# Minibinder contacts on a Chitinimonas DUF1579 protein

The site on this DUF1579 domain-containing protein from Chitinimonas posed a mixed chemical problem. Its strands and loops presented aromatic and sulfur-containing side chains among polar groups, and a helical, 64-residue minibinder had to cover the former without stranding the latter. All structures were modeled, so every binding effect described here is a prediction.

Target sequence: MSMNEAALAEHRWLARLVGEWAYESECDMGPEQGTGKMSGTEIVRPFGDLWVIGEGSYGSGADSWQSIITLGYHIVDKRFVGTFVANTMTHMWVYSGTLEGDTLTLDAEGPDFHSGKTTQYQDILQIQDSASRTLTSRMLTAEGQWVQIMKASYRRKA

Starting binder: MLTKREKKMKSLRKIVDGVYSAFGPFMSDKMLQLIAKLYSMLDDPDSDEEEIKSKVAELLAFIR

Predicted structure:
């Protein structure tokens, strides 16, 4: 049975990410330190009607860095798929994800901060409205607890 | 007994240690230079605490 190549609701959901976004992330560094912050931009473009590609840019001048995220939906496996790379690291984040309402949870693997052994990570992306979305990243500890690493807000630029 | 500043710097150093330990083998030279600069700032009692926090936040933005 041949697959239908036409875009599905899941692909159209991803298309809502298309646009230019102002990015601001923050990390809770404990009660004594408060939060640290960083800002940047992300430009999300359609790649056909089945994928989106986001290009992030952070910092300025010689200290700037970039990222590329790819996101799609695998029709046969019925799961979101994608990758995240940054030009500062060789570790590629490979996503497998599910959508519930306007919250996309992207599962990936990476090294645990303490043990260095492979553990689970989640990037949780939530569309709030046409002009705003959030990203929360968390890591699964060896004790089986999720620890939030960072939270980012995105606001659509004009 | 640790001062309030020394407690903050110890806590921030723990974060940097974890990131470096876990992701160091994957980092670019530019990123390793940021790590080295962070350790130098953490060891310098005259360093600006808000600048250290900003660079730690930059470091954590790579972790997805």
């Amino acid at each position: 049975m041949s697959m239908n190549e036409a875009a599905l609701a899941e692909h159209r959901w991803l298309a809502r990410l298309v646009g230019e976004w102002a990015y601001e992330s923050e990390c809770d560094m404990g009660p004594e330190q408060g939060t640290g912050k960083m800002s940047g931009t992300e430009i999300v473009r359609p790649f056909g009607d089945l994928w989106v590609i986001g290009e992030g840019s952070y910092g300025s001048g010689a200290d700037s860095w970039q990222s590329i995220i790819t996101l799609g939906y695998h029709i046969v496996d019925k799961r979101f798929v994608g990758t995240f790379v940054a030009n500062t690291m060789t570790h590629m984040w490979v996503y497998s994800g599910t959508l519930e309402g306007d919250t996309l949870t992207l599962d990936a693997e990476g090294p645990d901060f303490h043990s260095g052994k492979t553990t689970q990570y989640q990037d949780i992306l939530q569309i709030q409205d046409s002009a705003s979305r959030t990203l929360t990243s968390r890591m699964l500890t060896a004790e089986g607890q999720w620890v939030q690493i960072m939270k980012a807000s995105y606001r659509r630029k004009a | 007994m640790l001062t309030k500043r020394e407690k903050k710097m110890k806590s921030l150093r723990k974060i940097v240690d974890g990131v470096y330990s876990a992701f160091g083998p994957f980092m670019s030279d530019k990123m390793l230079q940021l790590i080295a600069k962070l350790y130098s700032m953490l060891d310098d009692p005259d360093s600006d605490e808000e600048e250290i926090k900003s660079k730690v936040a930059e470091l954590l933005a790579f972790i997805r």

Each step was compared with the parent, the best design up to that point.

## Helix 3 and the region around target Thr88

Step 1 introduced F62E, and the predicted effect was strongly negative. Binder Phe62, in helix 3, had packed against target Trp65 and Thr88, whereas the variant could not be placed reliably. Burying a carboxylate against the indole ring was probably costly.

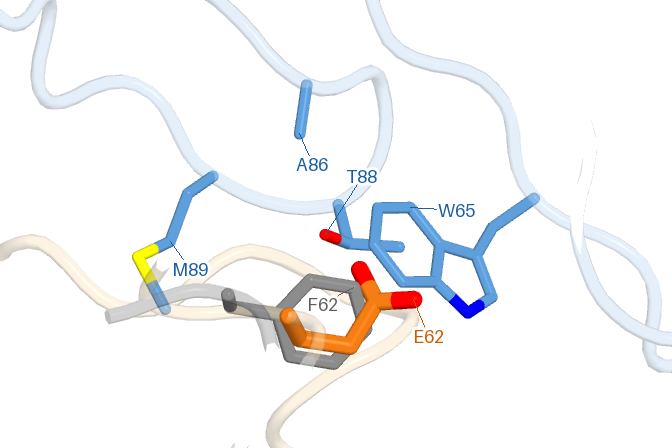
F62E overlaid on the parent's pose near target Trp65 and Thr88, with the old side chain gray, the new one orange and target residues blue. Only one of the repeated predictions is pictured each time, with dashes for its possible hydrogen bonds; only those that persist from model to model count as bonds in the text.

Step 2 combined L12N/F62W/R64T, with a large negative predicted effect. No dependable binding mode emerged. The replacements altered three binder contacts at once: Leu12 on target Met29 and Gln33, Phe62 on Trp65 and Thr88, and the terminal Arg64, which had packed on Phe84 and Trp93 and formed a salt bridge with Asp123. The loss could not be assigned to any one.

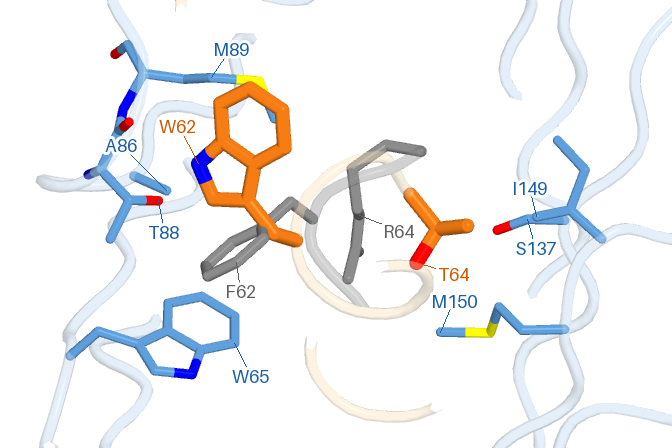
R64T and F62W superimposed on the parent's pose near target Trp65, Thr88 and Met150.

For S28A, in step 3, the predicted effect was sharply negative. Binder Ser28, in the loop after helix 1, had hydrogen-bonded to the backbone of target Thr88 through both its main chain and its hydroxyl. The alanine variant had no well-defined pose, suggesting that the hydroxyl helped hold the two loops in register.

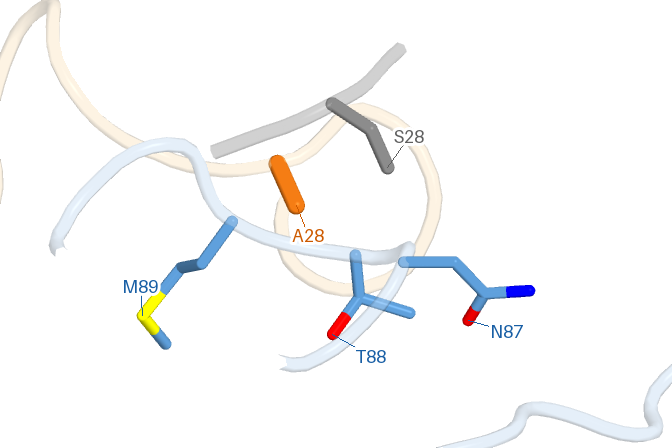
S28A overlaid on the parent's pose beside target Asn87, Thr88 and Met89.

In step 4, F62M had a positive predicted effect and became the parent. Binder Met62 retained the packing on target Trp65 and Thr88, while binder Lys30 lost its contact with Asp63. The contacts alone did not explain the gain, although a flexible nonpolar chain may have fitted more easily than a rigid ring, without the burial penalty of glutamate.

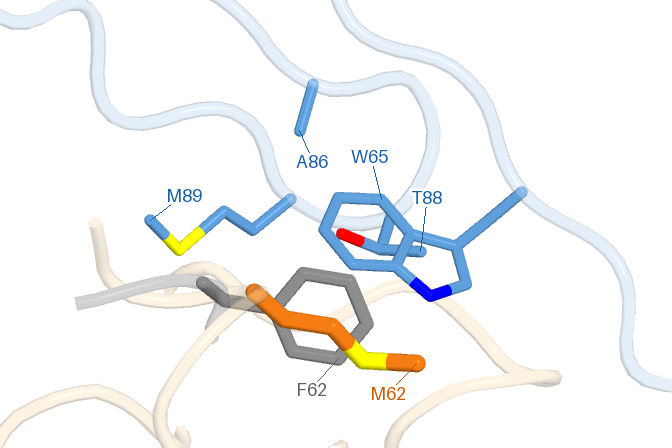
F62M beside target Trp65 and Thr88.

Step 5 tested A57G; the predicted effect was negative. Binder Ala57, in helix 3, had rested on target Gly36 and Lys37, but glycine only grazed Cys27, Met29 and Gly36. Binder Ser54 lost its hydrogen bond to the Lys37 backbone, and binder Glu58 approached the like-charged target Asp63. The methyl group probably provided both close packing and helix stability.

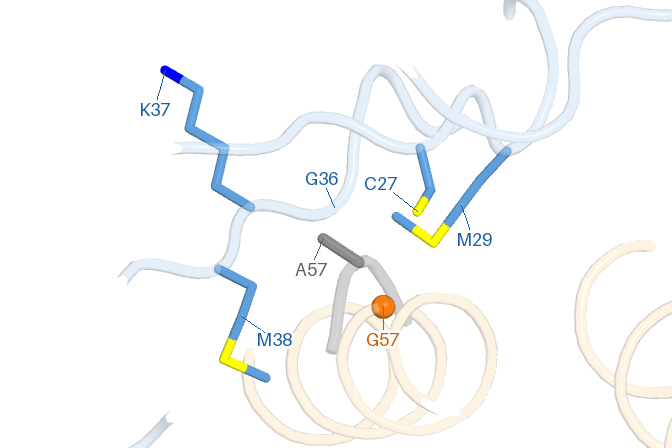
A57G near target Cys27, Gly36 and Lys37.

The charge reversal K30E, in step 6, produced a strongly negative predicted effect. Binder Lys30, in helix 2, had donated a hydrogen bond to the backbone of target Ser64, and the variant's placement was uncertain. Glutamate could not serve as that donor and may also have been repelled by target Asp63.

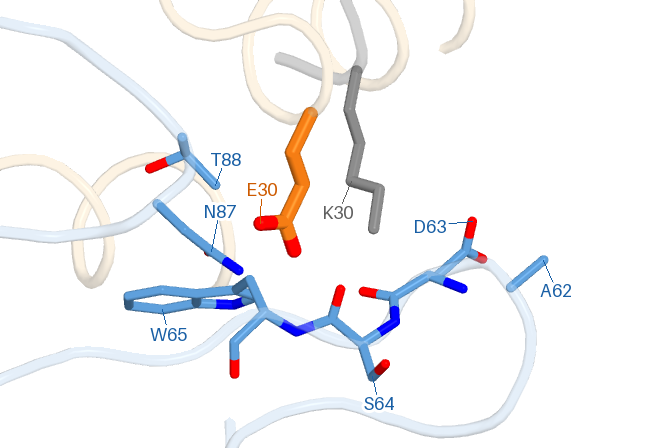
K30E superimposed on the parent's pose near target Ala62, Asp63 and Ser64.

## Helix 1 and the strand at target Lys37

Step 7 introduced K14E, whose predicted effect was positive, and it was carried forward. Neither residue at this helix 1 position contacted the target consistently. Binder Ala61 gained packing on target Met38, but no direct interaction accounted for the result. An acidic residue may have eased repulsion within the lysine-rich helix.

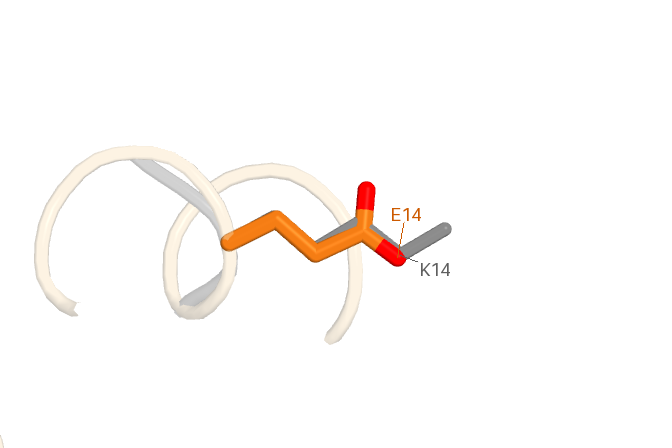
K14E, with no target residue close enough to be drawn.

In step 8, L2M/M31A/S54D gave a positive predicted effect, and all three entered the parent. Binder position 2 stayed clear of the target. Ala31 gave up most of the packing that Met31 had made on target Thr88 and Met89, while binder Met27 gained contact with Met89. Asp54 kept the hydrogen bond from Ser54 to the target Lys37 backbone, and Ala61 lost its Met38 contact. No replacement could be credited individually.

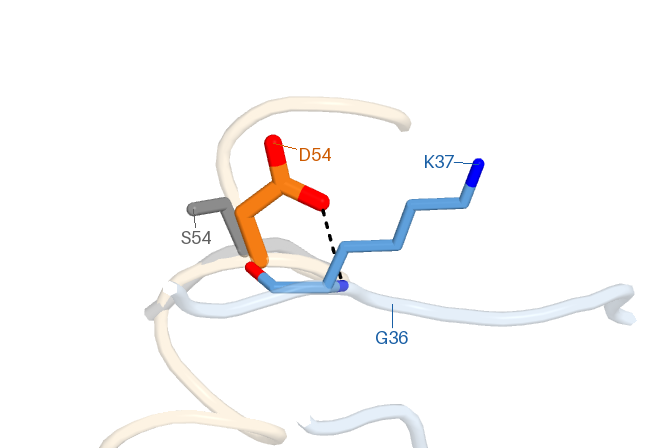
S54D beside target Gly36 and Lys37.

The predicted effect of I15K, in step 9, was severely negative. Binder Ile15, in helix 1, had only brushed target Met29, yet the variant lacked a credible pose. So light a contact hardly explained the loss; the charge may instead have disturbed packing between the binder's own helices.

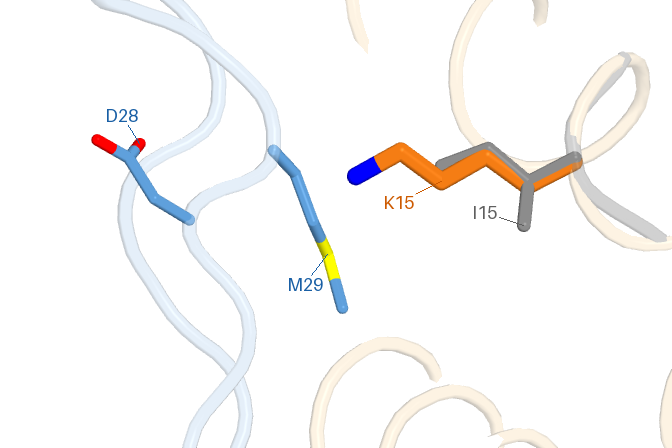
I15K overlaid on the parent's pose near target Asp28 and Met29.

Step 10, K7S, was essentially neutral in its predicted effect, and the parent was retained. Binder Lys7 had made glancing contact with target Glu32 and Gln33, and serine made no consistent contact. This peripheral lysine apparently contributed little despite the nearby acid.

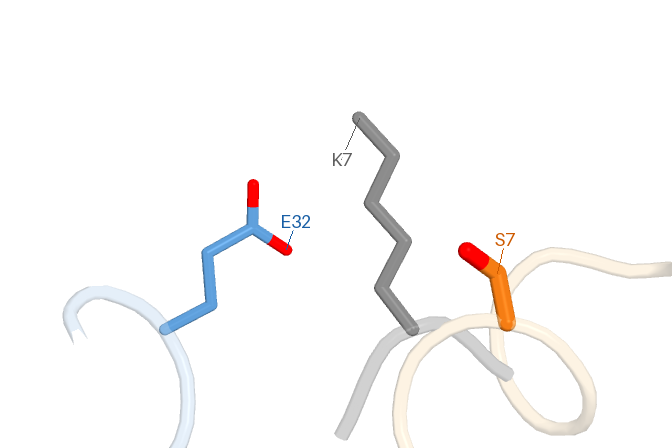
K7S near target Glu32.

## Around target Phe113 and the adjoining sheet

With L60M, in step 11, the predicted effect was negligible, and leucine was kept. Both side chains at this helix 3 position packed against target Cys27, Phe113 and Ile149. The patch appeared to accept either nonpolar shape.

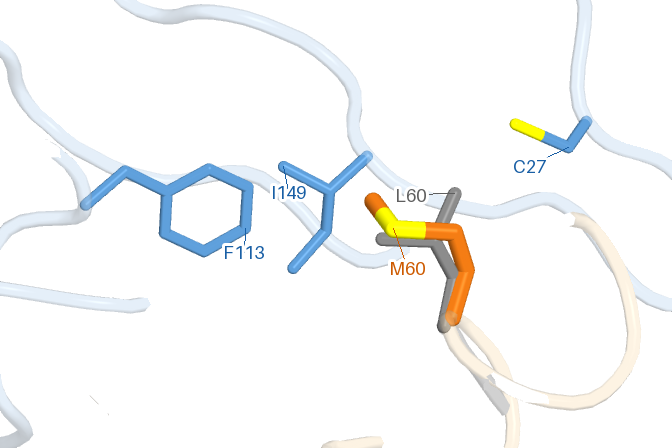
L60M among target Cys27, Phe113 and Ile149.

Step 12 joined K4R/A22F/K53I, for a large negative predicted effect. Binder position 4 lost its faint contact with target Glu32. Phe22 kept the Phe113 contact of Ala22 but left Pro111 and reached His114, Ser115 and Gly116. Ile53 still packed on target Met29 and Thr35 but could not make the hydrogen bond from Lys53 to the Gln33 backbone. Added bulk at 22 and the missing donor at 53 were both plausible causes.

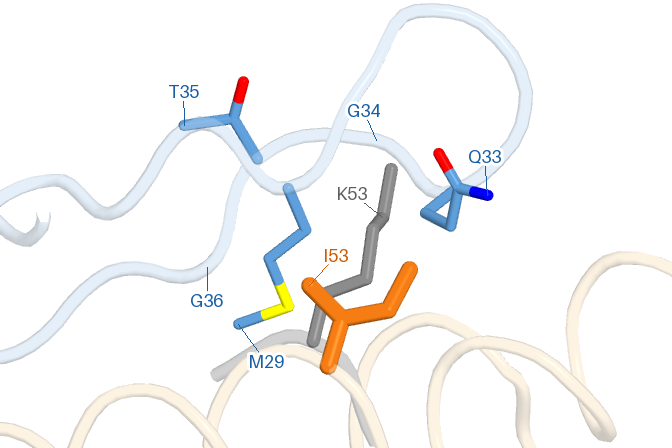
K53I near target Met29, Gln33 and Thr35.

For K4E/G18V/L60Q, in step 13, the predicted effect was negative. Binder Glu4 and Val18 made only marginal contacts, with target Gln33 and Met139 respectively. Gln60 hydrogen-bonded to the target Ile149 backbone and packed on Ile149 and Met150, but abandoned Cys27 and Phe113. Given that methionine was tolerated, the loss of nonpolar coverage was a likely contributor, though it was not isolated.

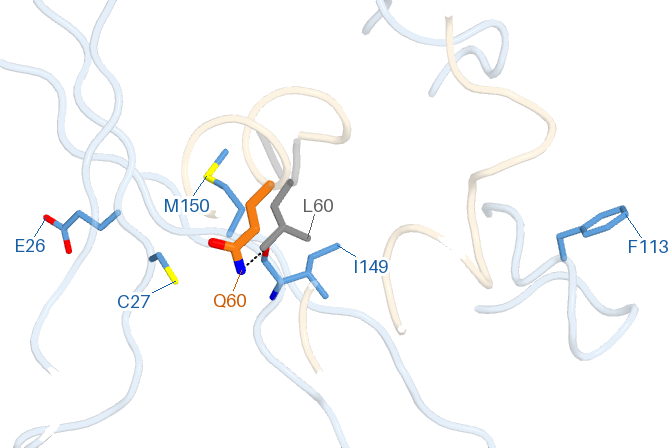
L60Q near target Cys27, Phe113, Ile149 and Met150.

Step 14 made S11L/D54P/R64Y, and the predicted effect was strongly negative. Binder Leu11 traded a hydrogen bond to target Gln33 for packing. Pro54 lost the bond to the Lys37 backbone and may have distorted helix 3. Tyr64 packed on target Trp93, Tyr121 and Ile149 and hydrogen-bonded to Tyr121, but gave up the Asp123 salt bridge and the bonds to Tyr95 and Ser137. Each replacement removed polar contacts, so their shares remained unresolved.

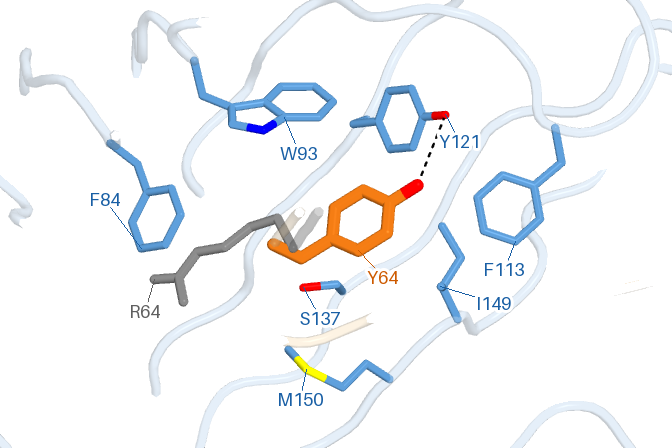
R64Y near target Trp93, Tyr121 and Ile149.

In step 15, F23M had a negative predicted effect. Binder Phe23, in helix 1, had packed against target Trp93, Pro111 and Phe113. Methionine reached Met89 and kept Pro111 but lost both aromatic partners, which suggested that this cluster preferred a broad ring.

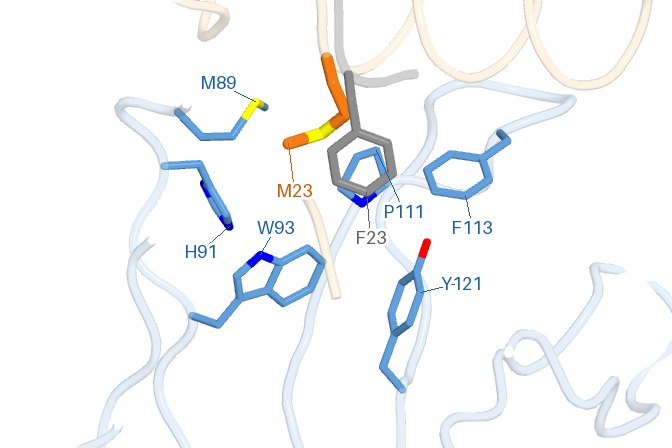
F23M among target Met89, Trp93, Pro111 and Phe113.

Step 16 introduced A61N; the predicted effect was positive, and the replacement was kept. Binder Ala61, in helix 3, had packed only on target Trp65. Asparagine preserved that contact, added packing on Tyr23 and Met38, and hydrogen-bonded to Tyr23 and Ser25. Its amide probably satisfied hydroxyl groups for which alanine offered no partner.

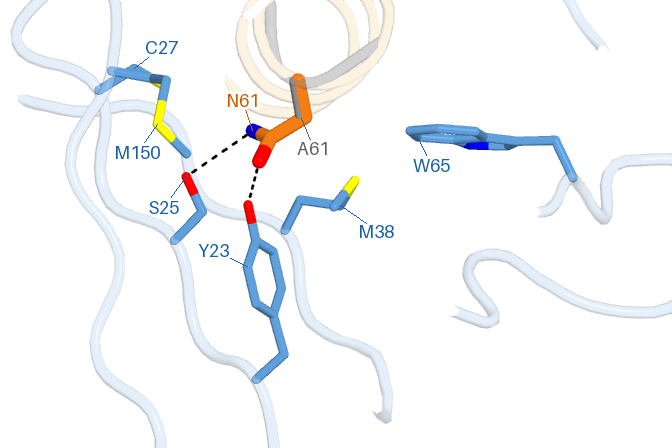
A61N among target Tyr23, Ser25, Met38 and Trp65.

## The resulting interface

The best design overall came from step 16 and carried L2M/K14E/M31A/S54D/A61N/F62M. It was predicted to bind far better than the starting binder, with a confidently modeled interface.

Final binder: MMTKREKKMKSLREIVDGVYSAFGPFMSDKALQLIAKLYSMLDDPDSDEEEIKDKVAELLNMIR

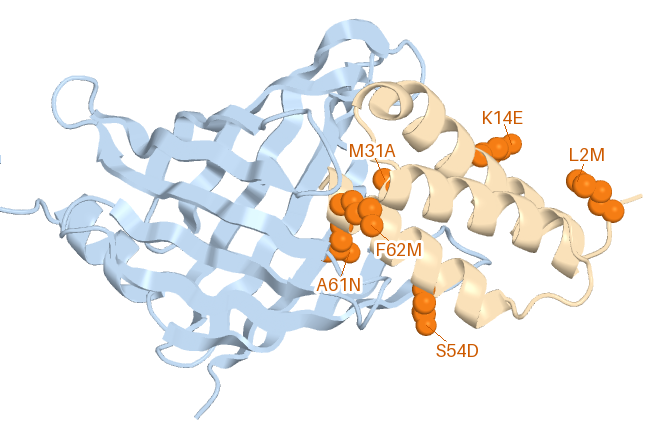
The final complex, with the target pale blue, the binder pale orange and side chains that differ from the start as orange spheres.

The predictions favored nonpolar packing matched to each patch: an aromatic ring at binder position 23 against target Trp93 and Phe113, leucine or methionine at 60 over Cys27 and Ile149, methionine at 62 against Trp65, and alanine at 57 against Gly36 and Lys37. They also favored specific polar partners, with binder Ser28 at the target Thr88 backbone, Lys30 at the Ser64 backbone, and Asn61 at Tyr23 and Ser25. Retaining binder Lys53 and the salt bridge from Arg64 to target Asp123 was supported only by combined replacements, and the benefit of binder Glu14 appeared indirect. The modeled results argued against lysine at binder position 15, glutamate at 30 or 62, glycine at 57, and loss of the hydroxyl at 28 or the ring at 23.